# Shaping a minibinder for a Wzt C-terminal domain

One lysine stands out on this target, a Wzt C-terminal domain-containing protein from the PVC group. The starting 64-residue minibinder meets it with an acid, a backbone hydrogen bond, and both aliphatic and aromatic side chains. Nothing here is measured: every structure and binding outcome is a computed prediction.

Target sequence: MEQATNIQPTLLFSVLCDDIRREDNGKFILLGLFETIGSRVFPAHHPTIYVMNCWCSGLGSFKQRTRILDTGSNVLVQDEETSFQLTSLKAKHRIIARFNNILLQAPGEYSVEVLSDGDLKVRYPLIVEQINPANQSRYKIGG

Starting binder: MIVIQGNYEAIIMEEDDDQITFSLIDREGKRLLLIIEQYEDEDGNVEYSIRLIDLDTDEILWEN

The predicted pose of the binder on its target:
């Protein structure tokens, strides 16, 4: 019997945002965290979505995939599977997924899904709405 | 497990050996601190403490 003990990891956090910058000091700056995307016109092009996932509490080697489903639960975009290792139960591992030029056909409830070794670990909503005069203030910075 | 969503303008994420912090600024300028801290429980299991703190009042808004 070869090494018998893989312990499936837990997703410690998932963050959805427009941009991620790494500082020289090892800090990350996450810009434009959102739960909703607004557009006046559909279909809409959204330039970039980042998803940062942090894995923990596992032991062994795993493969992560991040994807976004459309309102009909079809895969809109997905990344390539990314291999990662947790070499102790105290280890943490971050993975950043980047999606460019996302075409949003209609407003509605989209979903972000994160999988490890093909198993769904989290699904959370990404709301896409049509901007109109009644809600346009929600999409301003600095108010 | 935490899904961080919301309309935040900027976040600074810092990590050291057993702590991850997110300094959050919402669209109204409110400052929040999310602290994720690794610890061992009495049985030796690795666990995570999670707290959300209002930096203007020092009130704990949420914790696991």
């Amino acid at each position: 019997m070869e090494q018998a003990t893989n312990i499936q990891p837990t997703l410690l956090f998932s963050v959805l945002c427009d941009d991620i910058r790494r500082e020289d000091n090892g800090k990350f700056i996450l810009l434009g965290l959102f739960e909703t995307i607004g557009s006046r016109v559909f279909p809409a092009h959204h330039p970039t979505i980042y998803v940062m996932n942090c894995w923990c509490s596992g032991l062994g080697s795993f493969k992560q995939r991040t994807r976004i489903l459309d309102t009909g639960s079809n895969v809109l975009v997905q990344d390539e599977e990314t291999s990662f290792q947790l070499t102790s139960l105290k280890a943490k591992h971050r993975i950043i997924a980047r999606f460019n030029n996302i075409l949003l056909q209609a407003p509605g409830e989209y979903s972000v899904e994160v999988l490890s070794d093909g198993d769904l670990k989290v699904r959370y909503p990404l709301i896409v709405e049509q901007i109109n005069p009644a809600n346009q203030s929600r999409y301003k910075i600095g108010g | 497990m935490i899904v961080i969503q919301g309309n935040y303008e900027a976040i600074i994420m810092e990590e050291d050996d057993d702590q991850i912090t997110f300094s959050l600024i919402d669209r109204e300028g409110k400052r929040l601190l999310l602290i994720i801290e690794q610890y061992e429980d009495e049985d030796g299991n690795v666990e995570y403490s999670i707290r959300l703190i209002d930096l203007d009042t020092d009130e704990i808004l949420w914790e696991n």

The binder's opening loop and first strand pair with the target's backbone, while its other strands add side-chain contacts. Every swap is in the binder, and each mutant is compared with the best design so far.

## E9K/I11V/R27M/Y48W

We need a binder at least as good as the start. Does E9K/I11V/R27M/Y48W clear that bar?

Result: Yes, and it is predicted to surpass it. Trp48 covers target Leu12, Cys56 and Lys92 as tyrosine did, but its larger ring may fit better. Val11 adds packing on target Leu30, while Lys9 and Met27 make no lasting contact. No swap can take sole credit, and all four carry forward.

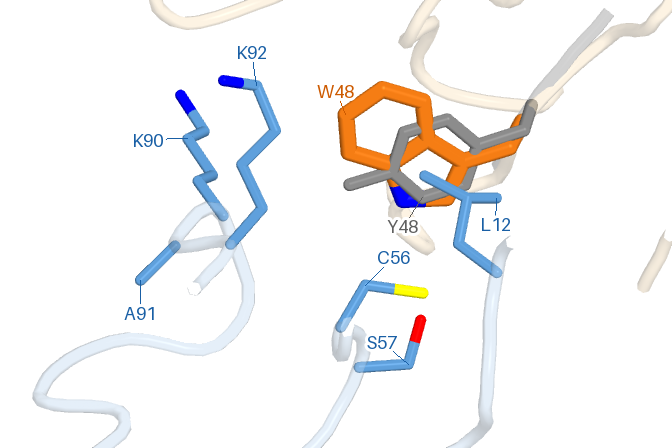
Y48W near target Leu12, Cys56 and Lys92, with the old side chain gray, the new one orange and target residues blue. Here and below, any dashes link polar atoms that lie close in one sampled model; the text follows the consensus of the predictions, so the two can differ.

## M1Y/I2H/D16E/Q38W

If we make M1Y/I2H/D16E/Q38W, do we lose affinity?

Result: Yes, predicted affinity falls sharply. Tyr1 leaves target Leu11 and Val122, and His2 loses the backbone pairing with target Leu12 and Ser14. Trp38 gives up glutamine's hydrogen bond to the target Lys90 backbone, which its new packing may not repay.

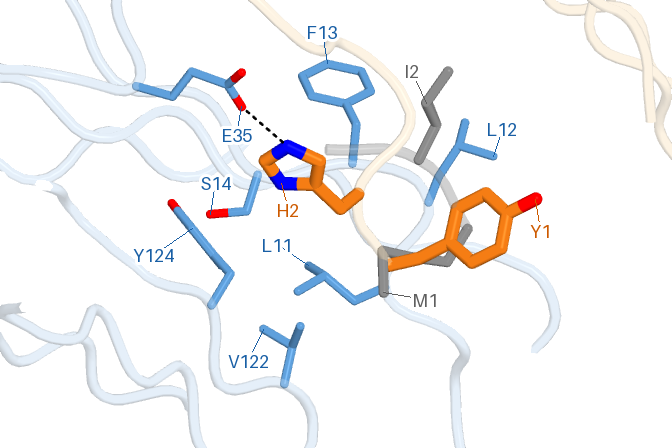
M1Y and I2H near target Leu11, Leu12, Val122 and Tyr124.

## I2E/Q5E/E15M/I20M

Is I2E/Q5E/E15M/I20M a good or bad idea for binding?

Result: Bad idea; predicted binding drops steeply. No reliable pose emerges, so we can only infer why. Glu2 puts charge where isoleucine touched target Phe13, and Met15 cannot form glutamate's salt bridges with target Lys92 and Arg94.

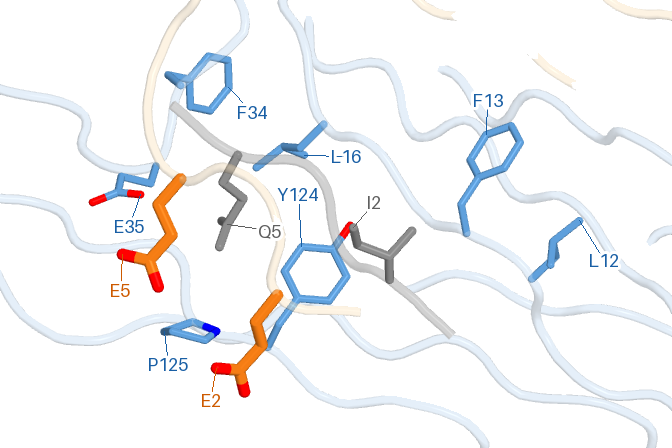
Q5E and I2E laid onto the earlier pose, near target Leu12, Phe13, Glu35 and Tyr124.

## Q5E/E14D/I36W/V46Q

Does Q5E/E14D/I36W/V46Q measure up to the best design so far?

Result: No, it is predicted to fall far short. Gln5 lay against target Glu35 and Tyr124 and bonded to the Pro125 backbone. Glu5 only grazes that target glutamate, perhaps because like charges repel. The other swapped positions keep their partners.

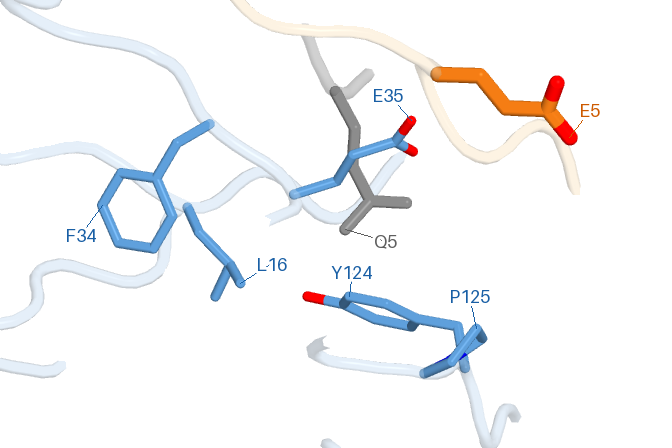
Q5E near target Glu35, Tyr124 and Pro125.

## Q5I/E40Q/W48E

Does Q5I/E40Q/W48E cost us affinity?

Result: Yes, a great deal in the prediction, and the binder's placement becomes uncertain. Gln40 lacks the charge that paired with target Lys90. Glu48 replaces a broad ring with an acid, probably a poor cover for target Leu12 and Cys56.

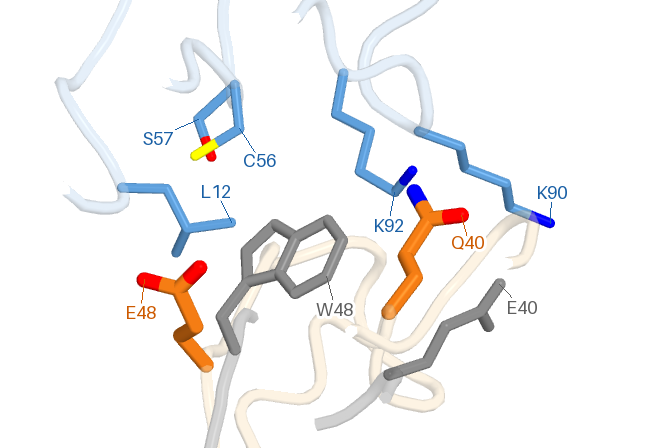
W48E and E40Q laid onto the earlier pose, near target Leu12, Cys56, Lys90 and Lys92.

## V3L/L33E/L55A

What about V3L/L33E/L55A: good idea or bad?

Result: Bad idea; predicted binding drops. Leu3 touches target Tyr124 as valine did, and binder positions 33 and 55 have no lasting target contact before or after. The opening loop's contacts shift, but they offer no clear explanation.

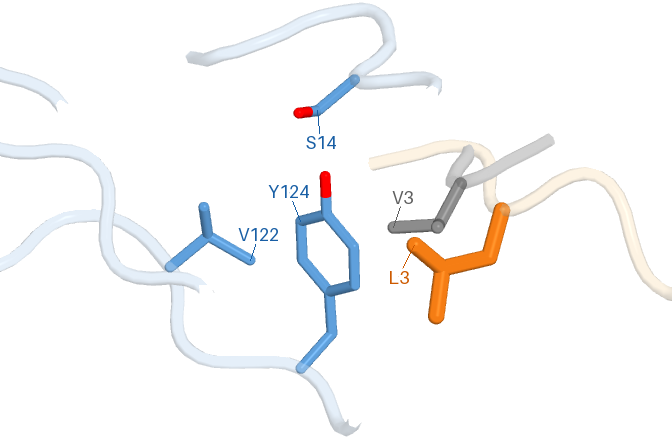
V3L near target Ser14, Val122 and Tyr124.

## G6A/E15Y/Q38R/W48Y

Can G6A/E15Y/Q38R/W48Y match the best design so far?

Result: No, it is predicted to fall well below it, without a dependable pose. Gly6 paired with the backbone of target Phe34, and alanine may restrict that loop. Tyr15 removes an acid and Arg38 adds a base, both plausibly unwelcome near target Lys90 and Lys92.

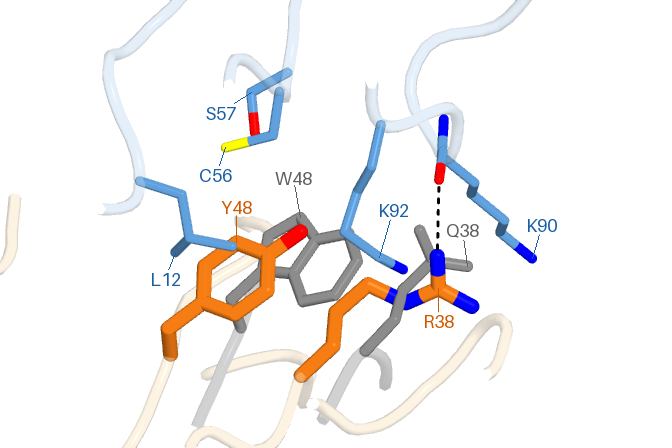
W48Y and Q38R near target Leu12, Cys56, Lys90 and Lys92.

## N7T/E15G/F22V/E40L

If we make N7T/E15G/F22V/E40L, does affinity suffer?

Result: Yes, computed affinity plunges, and no convincing complex forms. Asn7 only brushed target Leu33 and Phe34. Likelier causes are losing the acids that faced target Lys90, Lys92 and Arg94, and shrinking the side chain that rested on target Phe13.

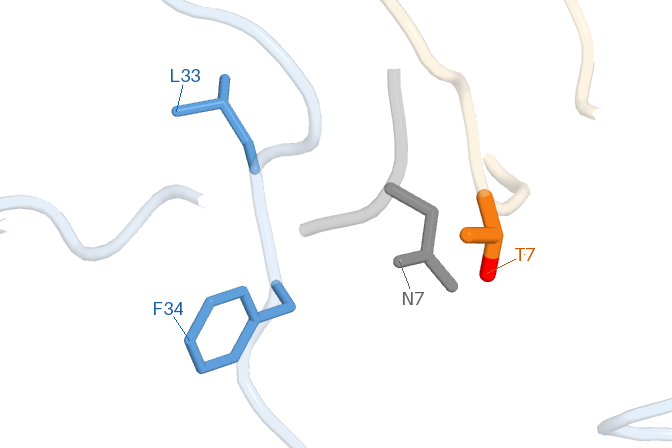
N7T near target Leu33 and Phe34.

## V3I/M13I/Q38R

Would V3I/M13I/Q38R be good or bad for binding?

Result: Bad; predicted binding is much weaker. Ile13 keeps its backbone bond to target Phe28 and still touches Met52, but its packing moves from Phe28 to Leu30. Ile3 adds target Val122, and Arg38 keeps glutamine's contacts with target Lys90. Repulsion from that lysine is possible, though these small changes hardly explain the loss.

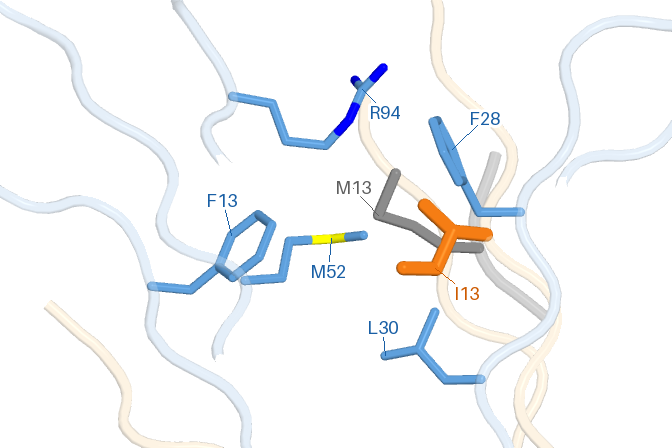
M13I near target Phe28, Leu30 and Met52.

## V11I/M13I/I20M/W48Y

Does V11I/M13I/I20M/W48Y clear the bar?

Result: No, the prediction puts it far below. Ile11 loses valine's packing on target Leu30, which Ile13 now touches. Met20 and Tyr48 keep their predecessors' partners. With so much retained, side-chain shape may matter more than which residues touch.

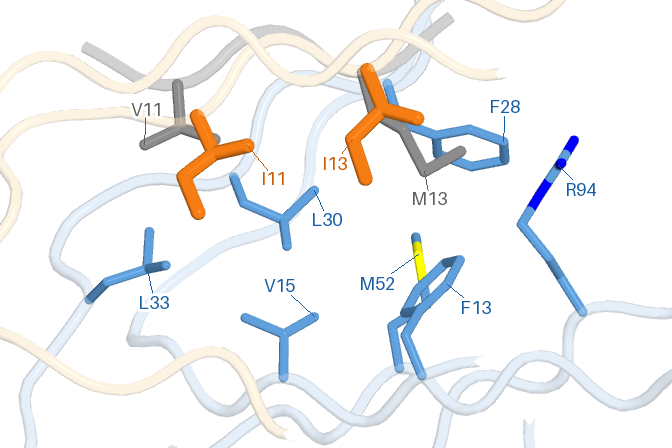
M13I and V11I near target Phe28, Leu30, Leu33 and Met52.

## V3W/N7S/V11I/E15M

Do we give up affinity with V3W/N7S/V11I/E15M?

Result: Yes, predicted affinity falls a long way. Met15 lies against target Lys92 but forms no salt bridge with it or Arg94, a plausible cost. Ile11 again misses target Leu30, Trp3 stays on target Tyr124, and Ser7 remains peripheral.

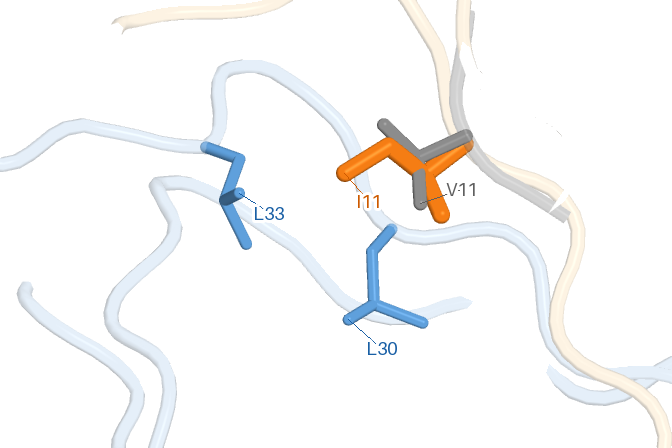
V11I near target Leu30 and Leu33.

## E15Y/F22N/E40K

Is E15Y/F22N/E40K a good move or a bad one?

Result: A bad one; modelled binding drops heavily, leaving no trustworthy pose. Asn22 offers a polar amide where a ring met target Phe13. Tyr15 is uncharged, and Lys40 probably turns attraction to target Lys90 into repulsion.

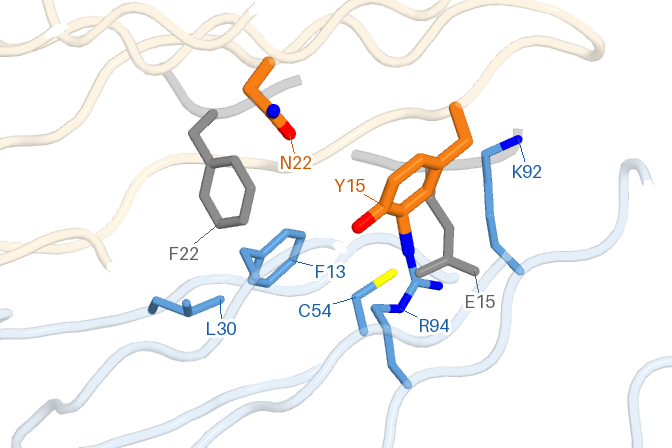
E15Y and F22N near target Phe13, Lys92 and Arg94.

## V11F/E14M/E40K

Is V11F/E14M/E40K at least as good as the best design so far?

Result: No, it is predicted to be far worse, and its pose is unresolved. Phe11 may crowd valine's place beside target Leu30 and Leu33. The other swaps remove the acids that paired with target Lys27 and Lys90.

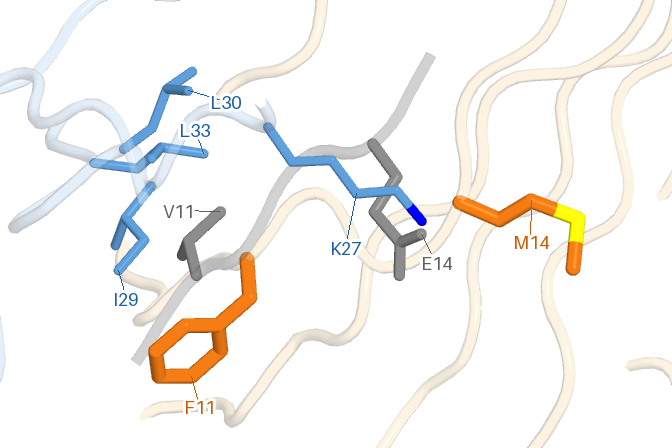
V11F and E14M near target Lys27, Leu30 and Leu33.

## M13R/E14D/I36T

If we make M13R/E14D/I36T, do we lose affinity?

Result: Yes, expected affinity falls drastically, with no settled placement. Arg13 would bring charge to the nonpolar patch of target Phe28 and Met52, close to Arg94. Thr36 offers less hydrophobic surface to target Leu12 and Phe13, and Asp14 shortens the reach toward target Lys27.

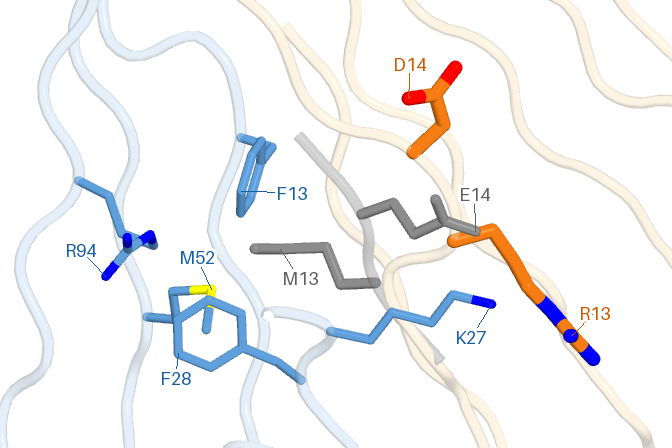
M13R and E14D laid onto the earlier pose, near target Lys27, Phe28, Met52 and Arg94.

## V11I/I20M/L55E

V11I/I20M/L55E: good idea or bad for binding?

Result: Bad idea; predicted binding drops sharply. Ile11 once more loses target Leu30, while Met20 keeps target Phe13 and Lys92 and adds Cys54. Binder position 55 stays off the interface, so any effect there may involve the fold. The contacts do not account for so large a drop.

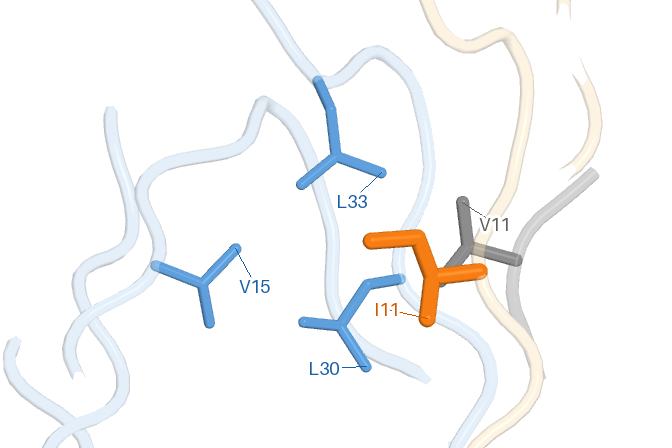
V11I near target Val15, Leu30 and Leu33.

## I2H/M13F/D16E/Q38W

Does I2H/M13F/D16E/Q38W reach the standard of the best design so far?

Result: No, it is predicted to miss by a wide margin, and no pose is credible. A rigid Phe13 in the binder may fit poorly where flexible methionine met target Phe28 and Met52. However, the other three swaps already appeared together in a much weaker prediction, so phenylalanine need not be the cause.

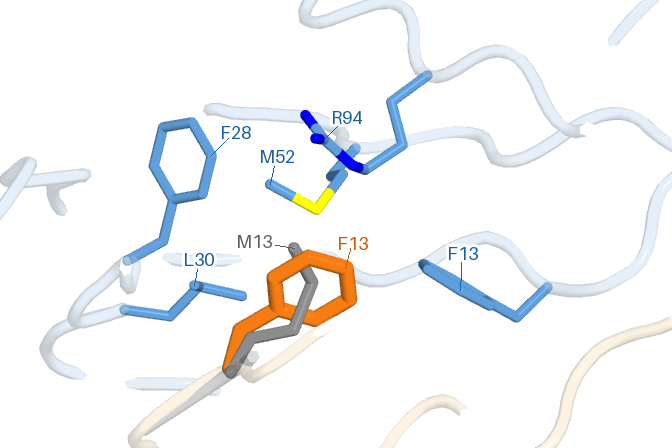
M13F near target Phe28, Leu30 and Met52.

## M1D/Q5F/E14Q

Is affinity lost with M1D/Q5F/E14Q?

Result: Yes, much of it is, by prediction. Asp1 loses methionine's grip on target Leu11 and Val122, as a short acid might. Phe5 moves from target Glu35 and Tyr124 to Val15 and Leu33. Gln14 still touches target Lys27 but has no charge for the salt bridge.

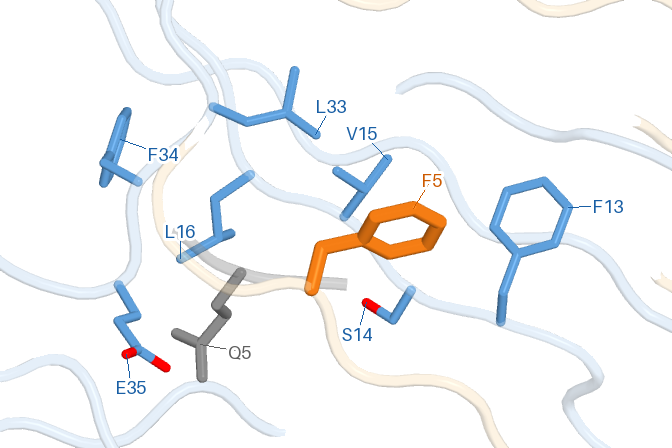
Q5F near target Val15, Leu33 and Glu35.

## E14S/E15Y/Q19N/E40A

Would E14S/E15Y/Q19N/E40A help or hurt binding?

Result: It hurts; computed binding is far weaker. Tyr15 packs on target Phe28 and hydrogen-bonds to Arg94, but the salt bridges from binder positions 14, 15 and 40 all vanish. Those charges probably outweigh the new contacts. Asn19 loses only a faint touch on target Lys92.

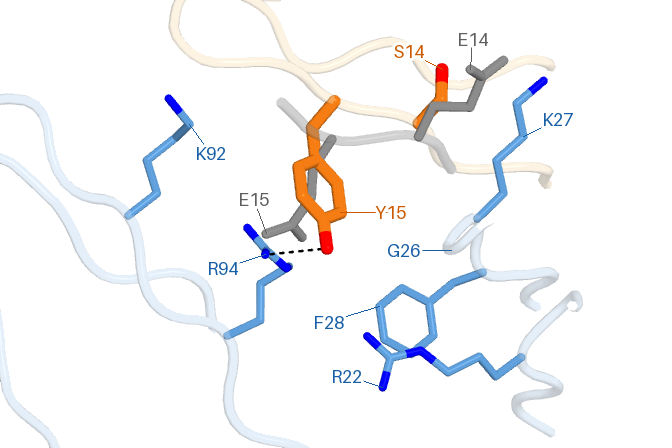
E15Y and E14S near target Lys27, Phe28, Lys92 and Arg94.

## V3L/A10L/L33E

Does V3L/A10L/L33E clear the bar?

Result: Yes, and it is predicted to surpass it, so these swaps carry forward. Leu3 leaves target Tyr124, Leu10 lightly touches target Ile29, Leu30 and Leu31 where alanine had no lasting contact, and binder Glu33 stays off the interface. The opening loop lets go of target Ser14, while Gly6 pairs with the target Glu35 backbone.

V3L/L33E fared worse alongside L55A. That points to gaining Leu10, keeping Leu55 or both, and the contacts cannot tell us which.

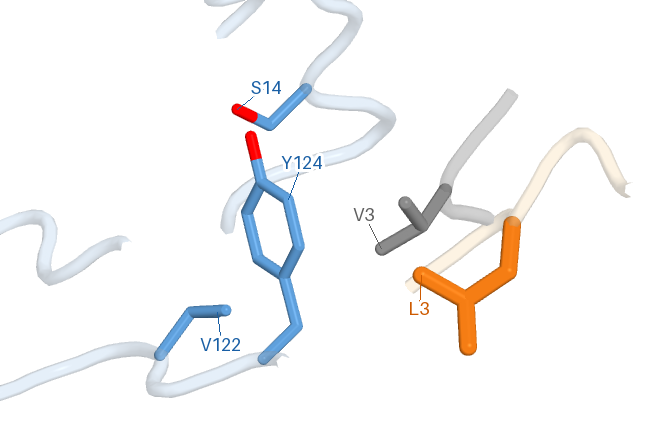
V3L near target Ser14, Val122 and Tyr124.

## The resulting design

The overall best combines E9K/I11V/R27M/Y48W with V3L/A10L/L33E. It is predicted to bind far better than the start, with a confidently modelled interface.

Final binder: MILIQGNYKLVIMEEDDDQITFSLIDMEGKRLELIIEQYEDEDGNVEWSIRLIDLDTDEILWEN

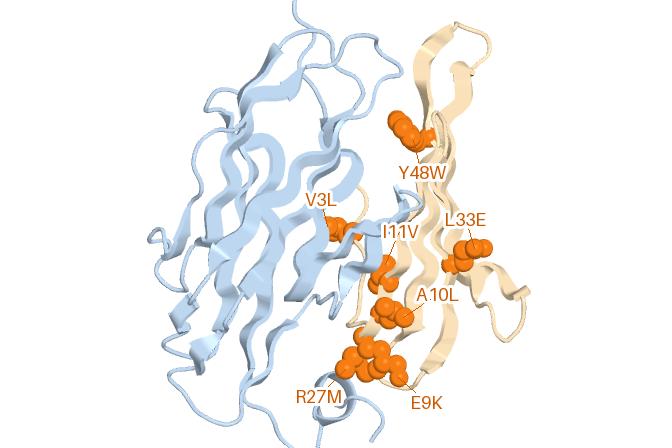
The final complex, with the target pale blue, the binder pale orange and side chains that differ from the start as orange spheres.

## What does this target want?

The predictions favor backbone pairing along target Phe28, Leu30, Gly32, Leu33 and Glu35, supplied by binder positions 13, 11, 9, 8 and 6. Because the swaps came in groups, side-chain preferences are inferences.

The favored binder answers positive charge with acids: Glu14 for target Lys27, Glu15 for Arg94, and Glu40 for Lys90. Gln38 bonds to the target Lys90 backbone, and the backbones of Asp16 and Asp17 engage target Lys92.

Nonpolar patches appear to want well-fitted hydrophobic partners: Met1 on target Leu11 and Val122, a compact Val11 on Leu33, and a flexible Met13 on Phe28 and Met52. Binder Ile20 and Phe22 cover target Phe13, Ile36 meets Leu12, and Trp48 spans Leu12, Cys56 and Lys92.

The predictions argue against neutralizing or reversing the three glutamates, putting polar or charged groups on those nonpolar patches, enlarging Val11 or replacing Met13. Even positions with little target contact, such as binder Leu10 and Leu55, may matter.